# Tuning a nanobody against a Dokdonia STAS/SEC14 domain

The surface this nanobody covered was largely hydrophobic: one face of a helix near the target's C-terminus, together with side chains close to its N-terminus. The target was a STAS/SEC14 domain-containing protein from an unclassified Dokdonia.

Target sequence: MIIELNIADDTLGFVYENKIAQDGVNQVKAAIEKKLESHDKINIYLEDDDVDEIEIRAFIDHTFFDISYAKRINRLVIVSNRSWIRRVVRLKDLLMTSDVKAYSSKKRVDALCWVMKK

Starting nanobody: DVQLVESGGGLVQPGGSLRLSCAYSGSSSFIFEIDWYRQAPGKERELVAGIALLASFSADSTNYADSVKGRFTISRDSAKNTVYLQMNSLKPEDTAVYYCNAHAVRGGDEYNYWGQGTQVTVSS

This is the structural model for those sequences.
Amino acid sequence: MIIELNIADDTLGFVYENKIAQDGVNQVKAAIEKKLESHDKINIYLEDDDVDEIEIRAFIDHTFFDISYAKRINRLVIVSNRSWIRRVVRLKDLLMTSDVKAYSSKKRVDALCWVMKK
Amino acid sequence: DVQLVESGGGLVQPGGSLRLSCAYSGSSSFIFEIDWYRQAPGKERELVAGIALLASFSADSTNYADSVKGRFTISRDSAKNTVYLQMNSLKPEDTAVYYCNAHAVRGGDEYNYWGQGTQVTVSS
């Protein structure tokens, strides 16, 4: 399940609950594309709220989507307690022109502060 | 920027119930937590209950002071931007001014906002 957060006018948040699956990834993609109809660039907050299951194809699809939209993303922050997800995020930072950071769930407020900074 | 409007206080008999509401708004701020505090005359303000708004909508996003566990329930209606405190089995020692407190981020910094308070009186 995916929960959408309107963090700021130029900043969208998404929380994966229970499972990272293709239907949730499709909702994230659609929401980002809709927001970009009115903004040249946006910031994105993504959280894995201790999901029980990750569909690998869906995760890969989301990763490629972020890379393909790098010029439209200013800051991307990812919150997860899974260290391997945070390592994938750091590789995304090397491949994207966007600023990309990863935090553990205990650092959610720090992630929020970073993604909203001016 | 952030505004908090509290309501639902009043006079009630012991064993009765009240529901407090905290309507919150902030155009430039993202509110990530709402807490209820209370302050009885001559006492320090104390935390009663809190709810995290940022990522989790589960029961694990709430916390309670020991003195109110099982009697008070904090909840939210995201569509109305309102947090509720349902107070059941009220006791005279619950008499206090109840304050809504919001934690928010604006421009990369954290801010803390207080409502005006609403009086709850539990008396025969």

All three of the nanobody's CDR loops reached the target's helix, from Arg108 to Met116, while CDR1 and CDR2 also met the target's Ile7 and Ile3, respectively. Residues are numbered sequentially along each chain, not by an antibody scheme.

Every structure and binding outcome here was computed, and none was measured at the bench. Each design was built on the best one so far, called the template, and compared with it.

## Design 1: Phe32→Thr/Phe57→Leu/Val105→Ile

The binder's Phe32 lay against the target's Val109 and Leu112, Phe57 against Ile3, and Val105 against Leu112, Cys113 and Met116. The design scored far below the template, and no reliable binding pose emerged. Removing two aromatic rings may have cost too much hydrophobic contact, though no single substitution could be blamed.

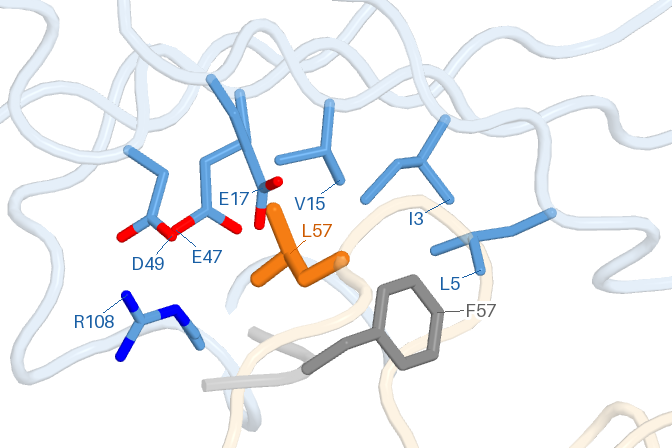
Phe57→Leu near the target's Ile3, Leu5 and Val15, with the old side chain in gray, the new one in orange and target residues in blue. The close-ups each come from a single predicted structure, whose polar contacts are dashed; the description keeps to bonds found in a majority of the models.

## Design 2: Phe57→Val/Val105→Pro/Gly107→Ser

Phe57 rested on the target's Ile3 and Val105 on its helix, while Gly107 only grazed the target's Met116, Lys117 and Lys118. Predicted binding was sharply reduced. The nanobody could not be placed with confidence, perhaps because proline's ring distorted CDR3 where it met the helix.

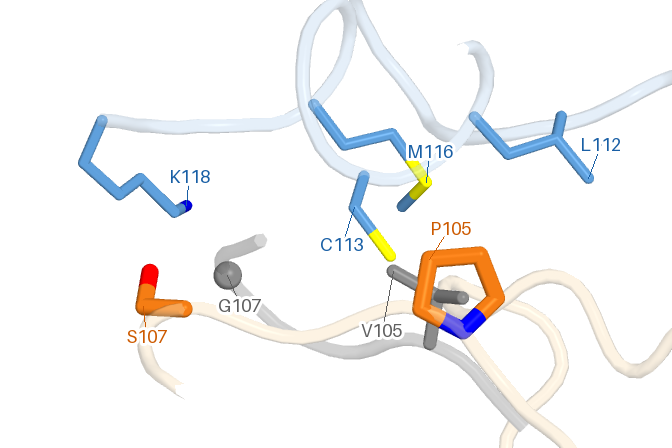
Val105→Pro/Gly107→Ser beside the target's Leu112, Cys113, Met116 and Lys118.

## Design 3: Glu110→Tyr

Glu110, in CDR3, leaned on the target's Val109. Replacing it with tyrosine scored below the template and left the pose uncertain. An aromatic ring might seem a natural partner for valine, but it may have been too bulky here.

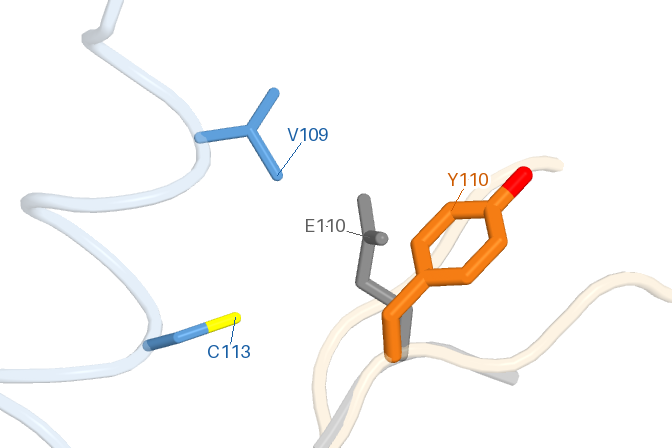
Glu110→Tyr next to the target's Val109 and Cys113.

## Design 4: Ala55→Gly/Gly108→Arg

Ala55 touched the target's Arg108, and the binder's own Gly108 brushed the target's Cys113, Met116 and Lys117. Predicted binding was reduced, with no dependable pose. Glycine allows tight turns and close approaches, either of which a long arginine could have prevented.

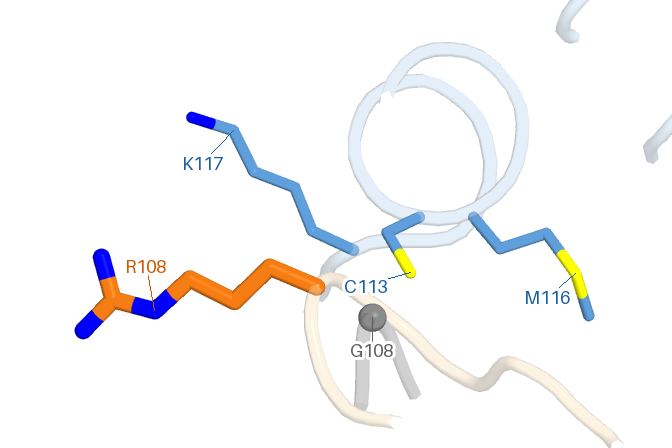
The binder's Gly108→Arg near the target's Cys113, Met116 and Lys117.

## Design 5: Phe30→Tyr/Leu54→Thr/Gly108→Pro

Phe30 sat among the target's Ile7, Leu112 and Met116, Leu54 lay against its Arg108, and Gly108 skimmed the end of the helix. This combination fell far below the template and gave no trustworthy pose. Possible causes included added polarity at two hydrophobic contacts and a stiffened CDR3.

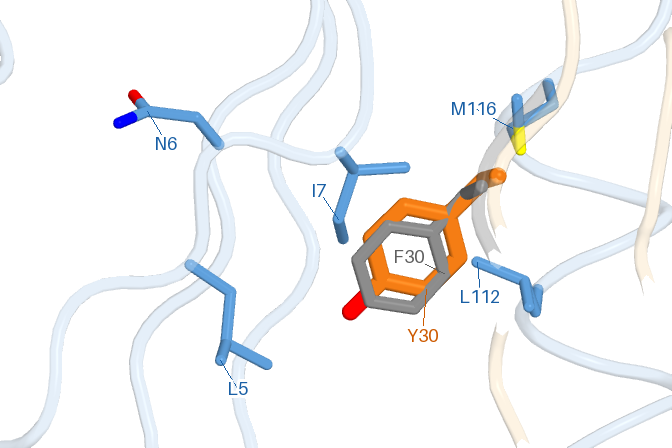
Phe30→Tyr among the target's Leu5, Ile7, Leu112 and Met116.

## Design 6: Phe32→Tyr

Phe32, in CDR1, covered the target's Val109 and Leu112. With tyrosine there, predicted binding improved, and this design became the template. The ring kept the same two partners, so the contacts did not explain the gain. The added hydroxyl may have suited a partly exposed position.

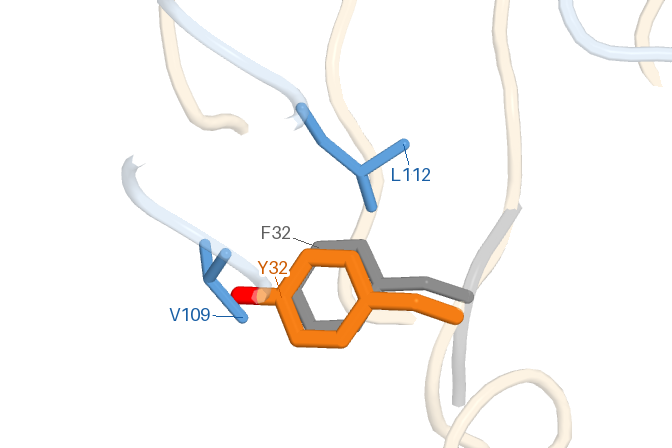
Phe32→Tyr against the target's Val109 and Leu112.

## Design 7: Leu54→Glu/Gly108→Leu

Leu54 now contacted the target's Leu112 as well as Arg108, while Gly108 still lightly touched Cys113, Met116 and Lys117. The pair scored far below the template, without a convincing pose. Glutamate could in principle pair with arginine, but this spot may have needed a nonpolar side chain, or leucine may have crowded CDR3.

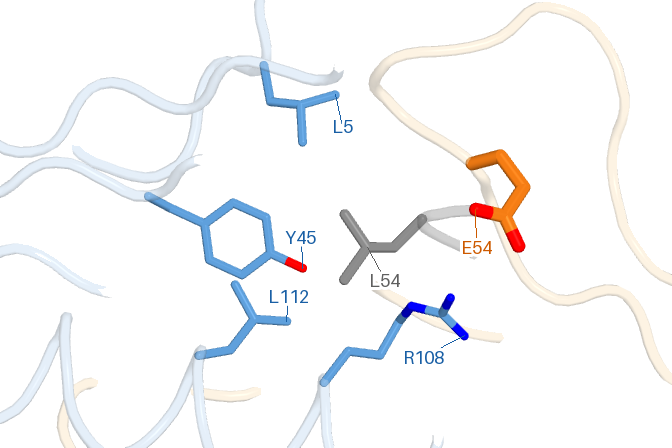
Leu54→Glu near the target's Leu5, Tyr45, Arg108 and Leu112.

## Design 8: Ala55→Gly/Phe57→Lys/Gly107→Gln

Ala55 made only glancing contact with the target's Glu47, Asp49 and Arg108. Phe57 lay on the target's Ile3, and Gly107 grazed its Met116, Lys117 and Lys118. The design scored above the template, and all three substitutions were carried forward.

Lys57 left Ile3 for an acidic target loop, where it lay against Asp49, hydrogen-bonded to the backbone of Asp50 and formed a salt bridge with Asp52. Gly55 kept alanine's faint contacts, Gln107 settled against the target's Lys118, and the unchanged Gly108 gained a backbone-to-backbone hydrogen bond with the target's Met116. Complementary charge and a better-seated CDR3 could both have contributed. Ala55→Gly was evidently tolerable, which pointed toward Gly108→Arg as the problem in design 4.

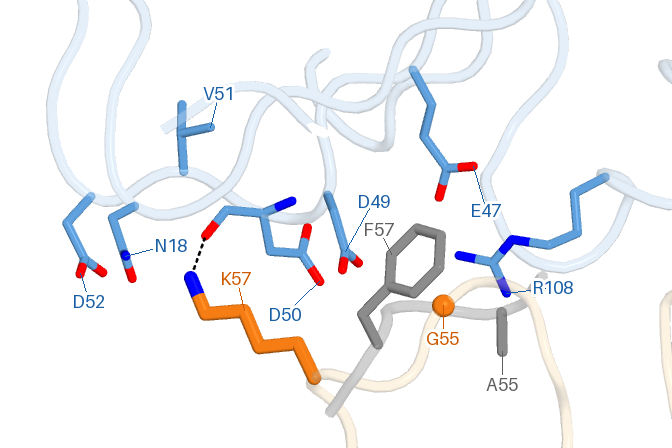
Phe57→Lys/Ala55→Gly beside the target's Glu47, Asp49, Asp50, Asp52 and Arg108.

## Design 9: Phe30→Arg/Leu54→Ile

Phe30 nestled among the target's Leu5, Ile7, Leu112 and Met116, and Leu54 spanned its Arg108 and Leu112. Predicted binding dropped steeply. Arg30 kept three partners but lost Leu5, while Ile54 no longer reached Leu112. A charge among hydrophobic residues and a differently branched side chain probably made for a looser fit.

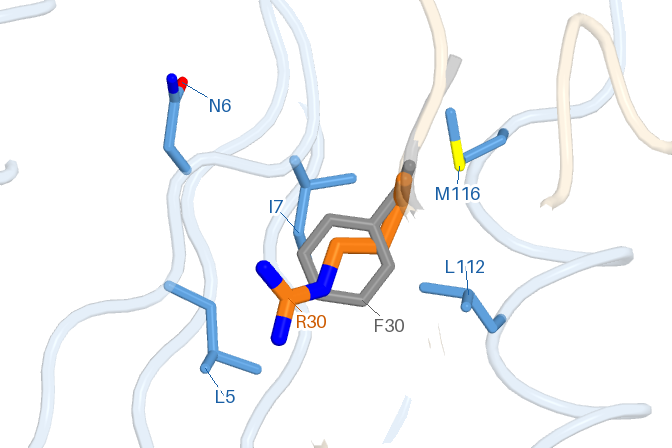
Phe30→Arg among the target's Leu5, Ile7, Leu112 and Met116.

## Design 10: Leu54→Tyr/Gly108→Arg

Leu54 bridged the target's Arg108 and Leu112, and Gly108 held the backbone hydrogen bond to its Met116. The result scored far below the template, and the nanobody shifted on the target.

Tyr54 kept the target's Arg108 but traded Leu112 for Leu5 and Val15. The binder's new arginine lost the hydrogen bond, lying instead against the target's Met116 and Lys118 and near the like-charged Arg75. The binder's Phe30 also lost Met116, and its Glu110 lost Cys113. Extra bulk and charge repulsion may have displaced the loops.

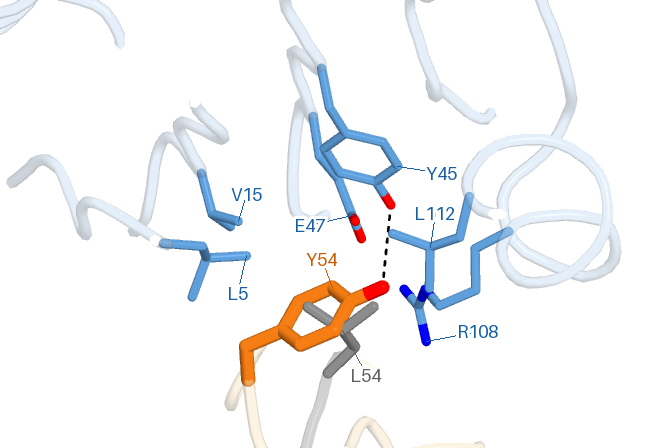
Leu54→Tyr near the target's Leu5, Val15, Arg108 and Leu112.

## Design 11: Phe30→Pro/Leu54→Ile/Gly108→Asp

Phe30 and Leu54 flanked the target's Leu112, and Gly108 was hydrogen-bonded to its Met116. Predicted binding was greatly reduced, and no credible pose was found. Proline probably could not fill the space left by phenylalanine, though the other substitutions also disturbed close contacts.

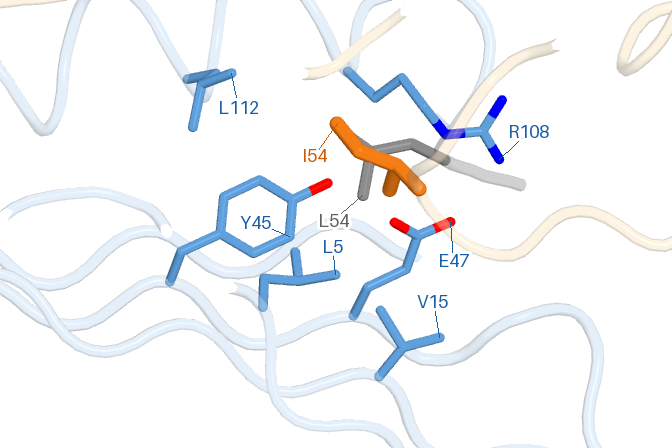
Leu54→Ile near the target's Leu5, Val15, Arg108 and Leu112.

## Design 12: Tyr32→Leu/Gly55→Asp/Gly108→Arg

Tyr32 covered the target's Val109 and Leu112, Gly55 hovered by its Glu47, Asp49 and Arg108, and Gly108 bonded to its Met116. The design landed far below the template, with its placement unresolved. Aspartate could have been repelled by the two nearby acids, on top of the loss of an aromatic ring and of the CDR3 glycine.

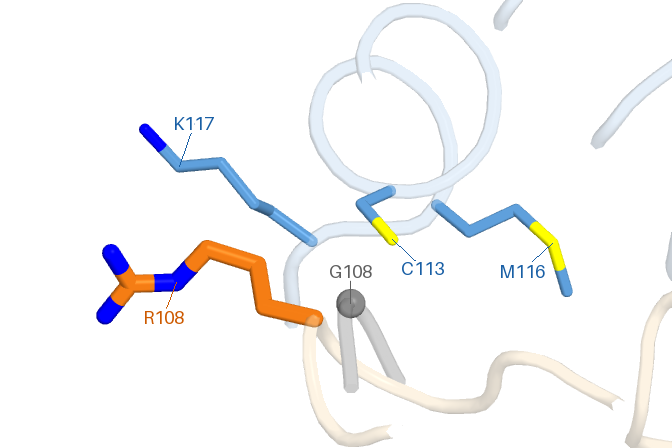
The binder's Gly108→Arg by the target's Cys113, Met116 and Lys117.

## Design 13: Lys57→Ser/Glu110→Pro

Lys57 engaged the target's Asp49, Asp50 and Asp52, while Glu110 touched its Val109 and Cys113. Predicted binding was essentially unchanged, so the template stayed. Ser57 made no lasting target contact, Pro110 kept only Cys113, and Phe30 lost the target's Leu5. Either the salt bridge mattered less than it appeared to, or proline offset its loss.

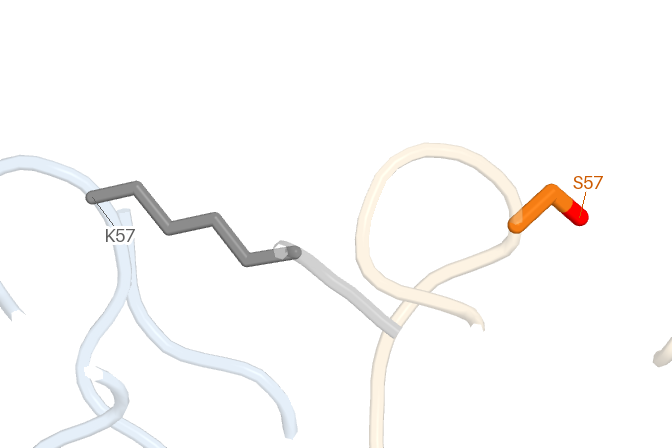
Lys57→Ser, with no target residue close enough to be drawn.

## Design 14: Ser56→Ile/Glu110→Pro

Ser56 lay at the fringe of the target's Glu17 and Asp49, and Glu110 rested on its Val109 and Cys113. This pair scored above the template and replaced it. Ile56 hydrogen-bonded through its backbone to the target's Asp49, and Pro110 again touched Cys113. Both residues restrict backbone motion and may have steadied their loops, but neither was tested alone.

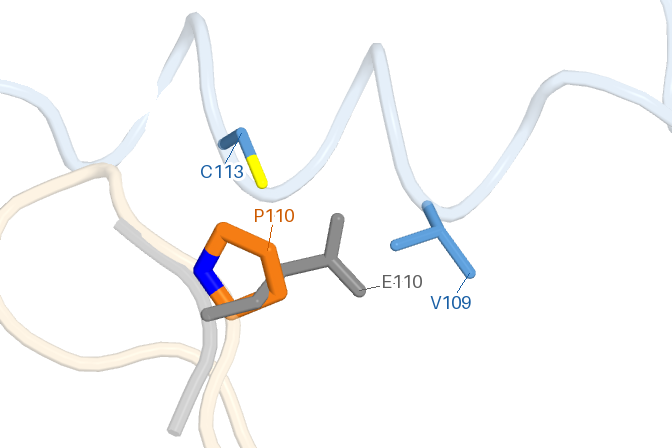
Glu110→Pro beside the target's Val109 and Cys113.

## Design 15: Glu33→Arg

Glu33, in CDR1, had no consistent contact with the target. Reversing its charge scored about level with the template, which was retained. Arg33 found no steady partner either, the likely reason so drastic a swap made little difference.

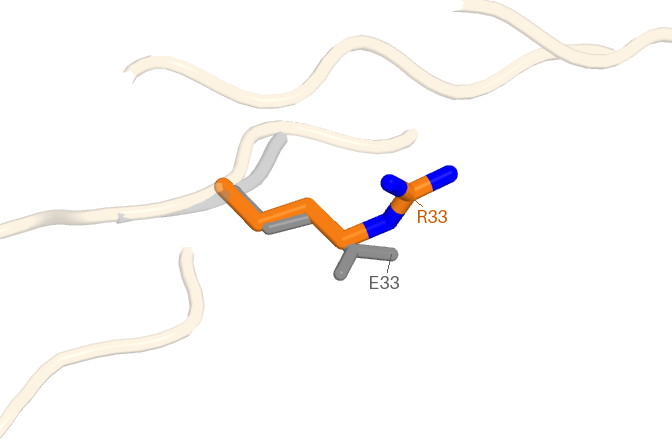
Glu33→Arg, with no target residue near enough to be shown.

## Design 16: Phe30→Leu/Lys57→Ser/Gly108→Asn

Phe30 sat among the target's Leu5, Ile7, Leu112 and Met116. Lys57 held the target's acidic loop through hydrogen bonds and a salt bridge, and Gly108 bonded to its Met116. Predicted binding was heavily reduced, leaving no reliable pose. Since design 13 had tolerated Ser57 alongside Pro110, the smaller side chain at 30 or the lost glycine was the likelier cause.

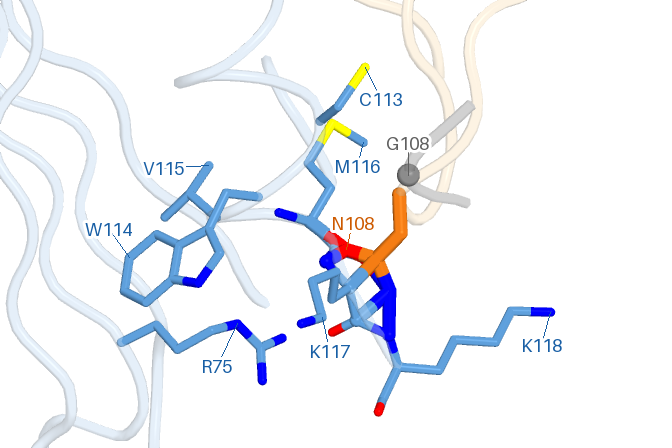
Gly108→Asn near the target's Arg75, Cys113, Met116, Lys117 and Lys118.

## What this target wants from a binder

The best overall was design 14, which scored far above the starting nanobody and had a confidently predicted interface. It carried Phe32→Tyr/Ala55→Gly/Ser56→Ile/Phe57→Lys/Gly107→Gln/Glu110→Pro.

Final nanobody: DVQLVESGGGLVQPGGSLRLSCAYSGSSSFIYEIDWYRQAPGKERELVAGIALLGIKSADSTNYADSVKGRFTISRDSAKNTVYLQMNSLKPEDTAVYYCNAHAVRQGDPYNYWGQGTQVTVSS

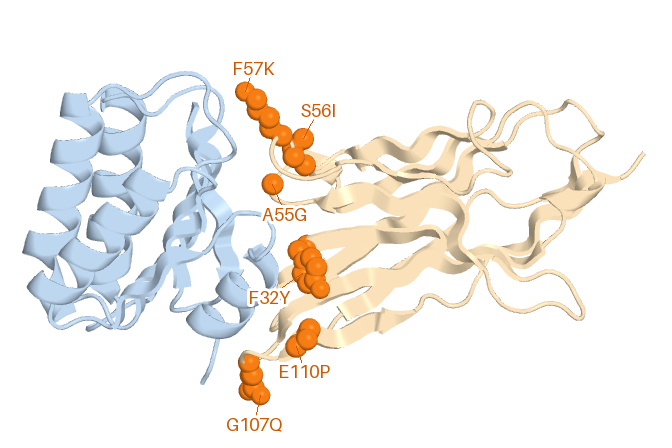
The final complex, with the target in pale blue, the binder in pale orange and side chains that differ from the start as orange spheres.

The predictions favored a hydrophobic core around the target's Leu112, built from the binder's Phe30, Tyr32, Leu54 and Val105. Tyrosine at 32 was the only gain traced to a single substitution. In CDR3 they favored glycine at 108, with its backbone bonded to the target's Met116, accompanied by Gln107 against Lys118 and a compact Pro110 against Cys113.

In CDR2, the favored arrangement hydrogen-bonded the backbones of Ile56, Lys57 and Ser58 to the target's Asp49. Ser58 also bonded to the target's Arg108, and Lys57 paired with Asp52, although that salt bridge did not appear essential.

The predictions argued against tyrosine at 110 and against giving up the aromatic ring at 32. Every design that replaced Phe30, Leu54, Val105 or Gly108 also scored lower. Those four were only ever changed alongside other positions, so they are best treated as residues to preserve, with their individual importance unsettled.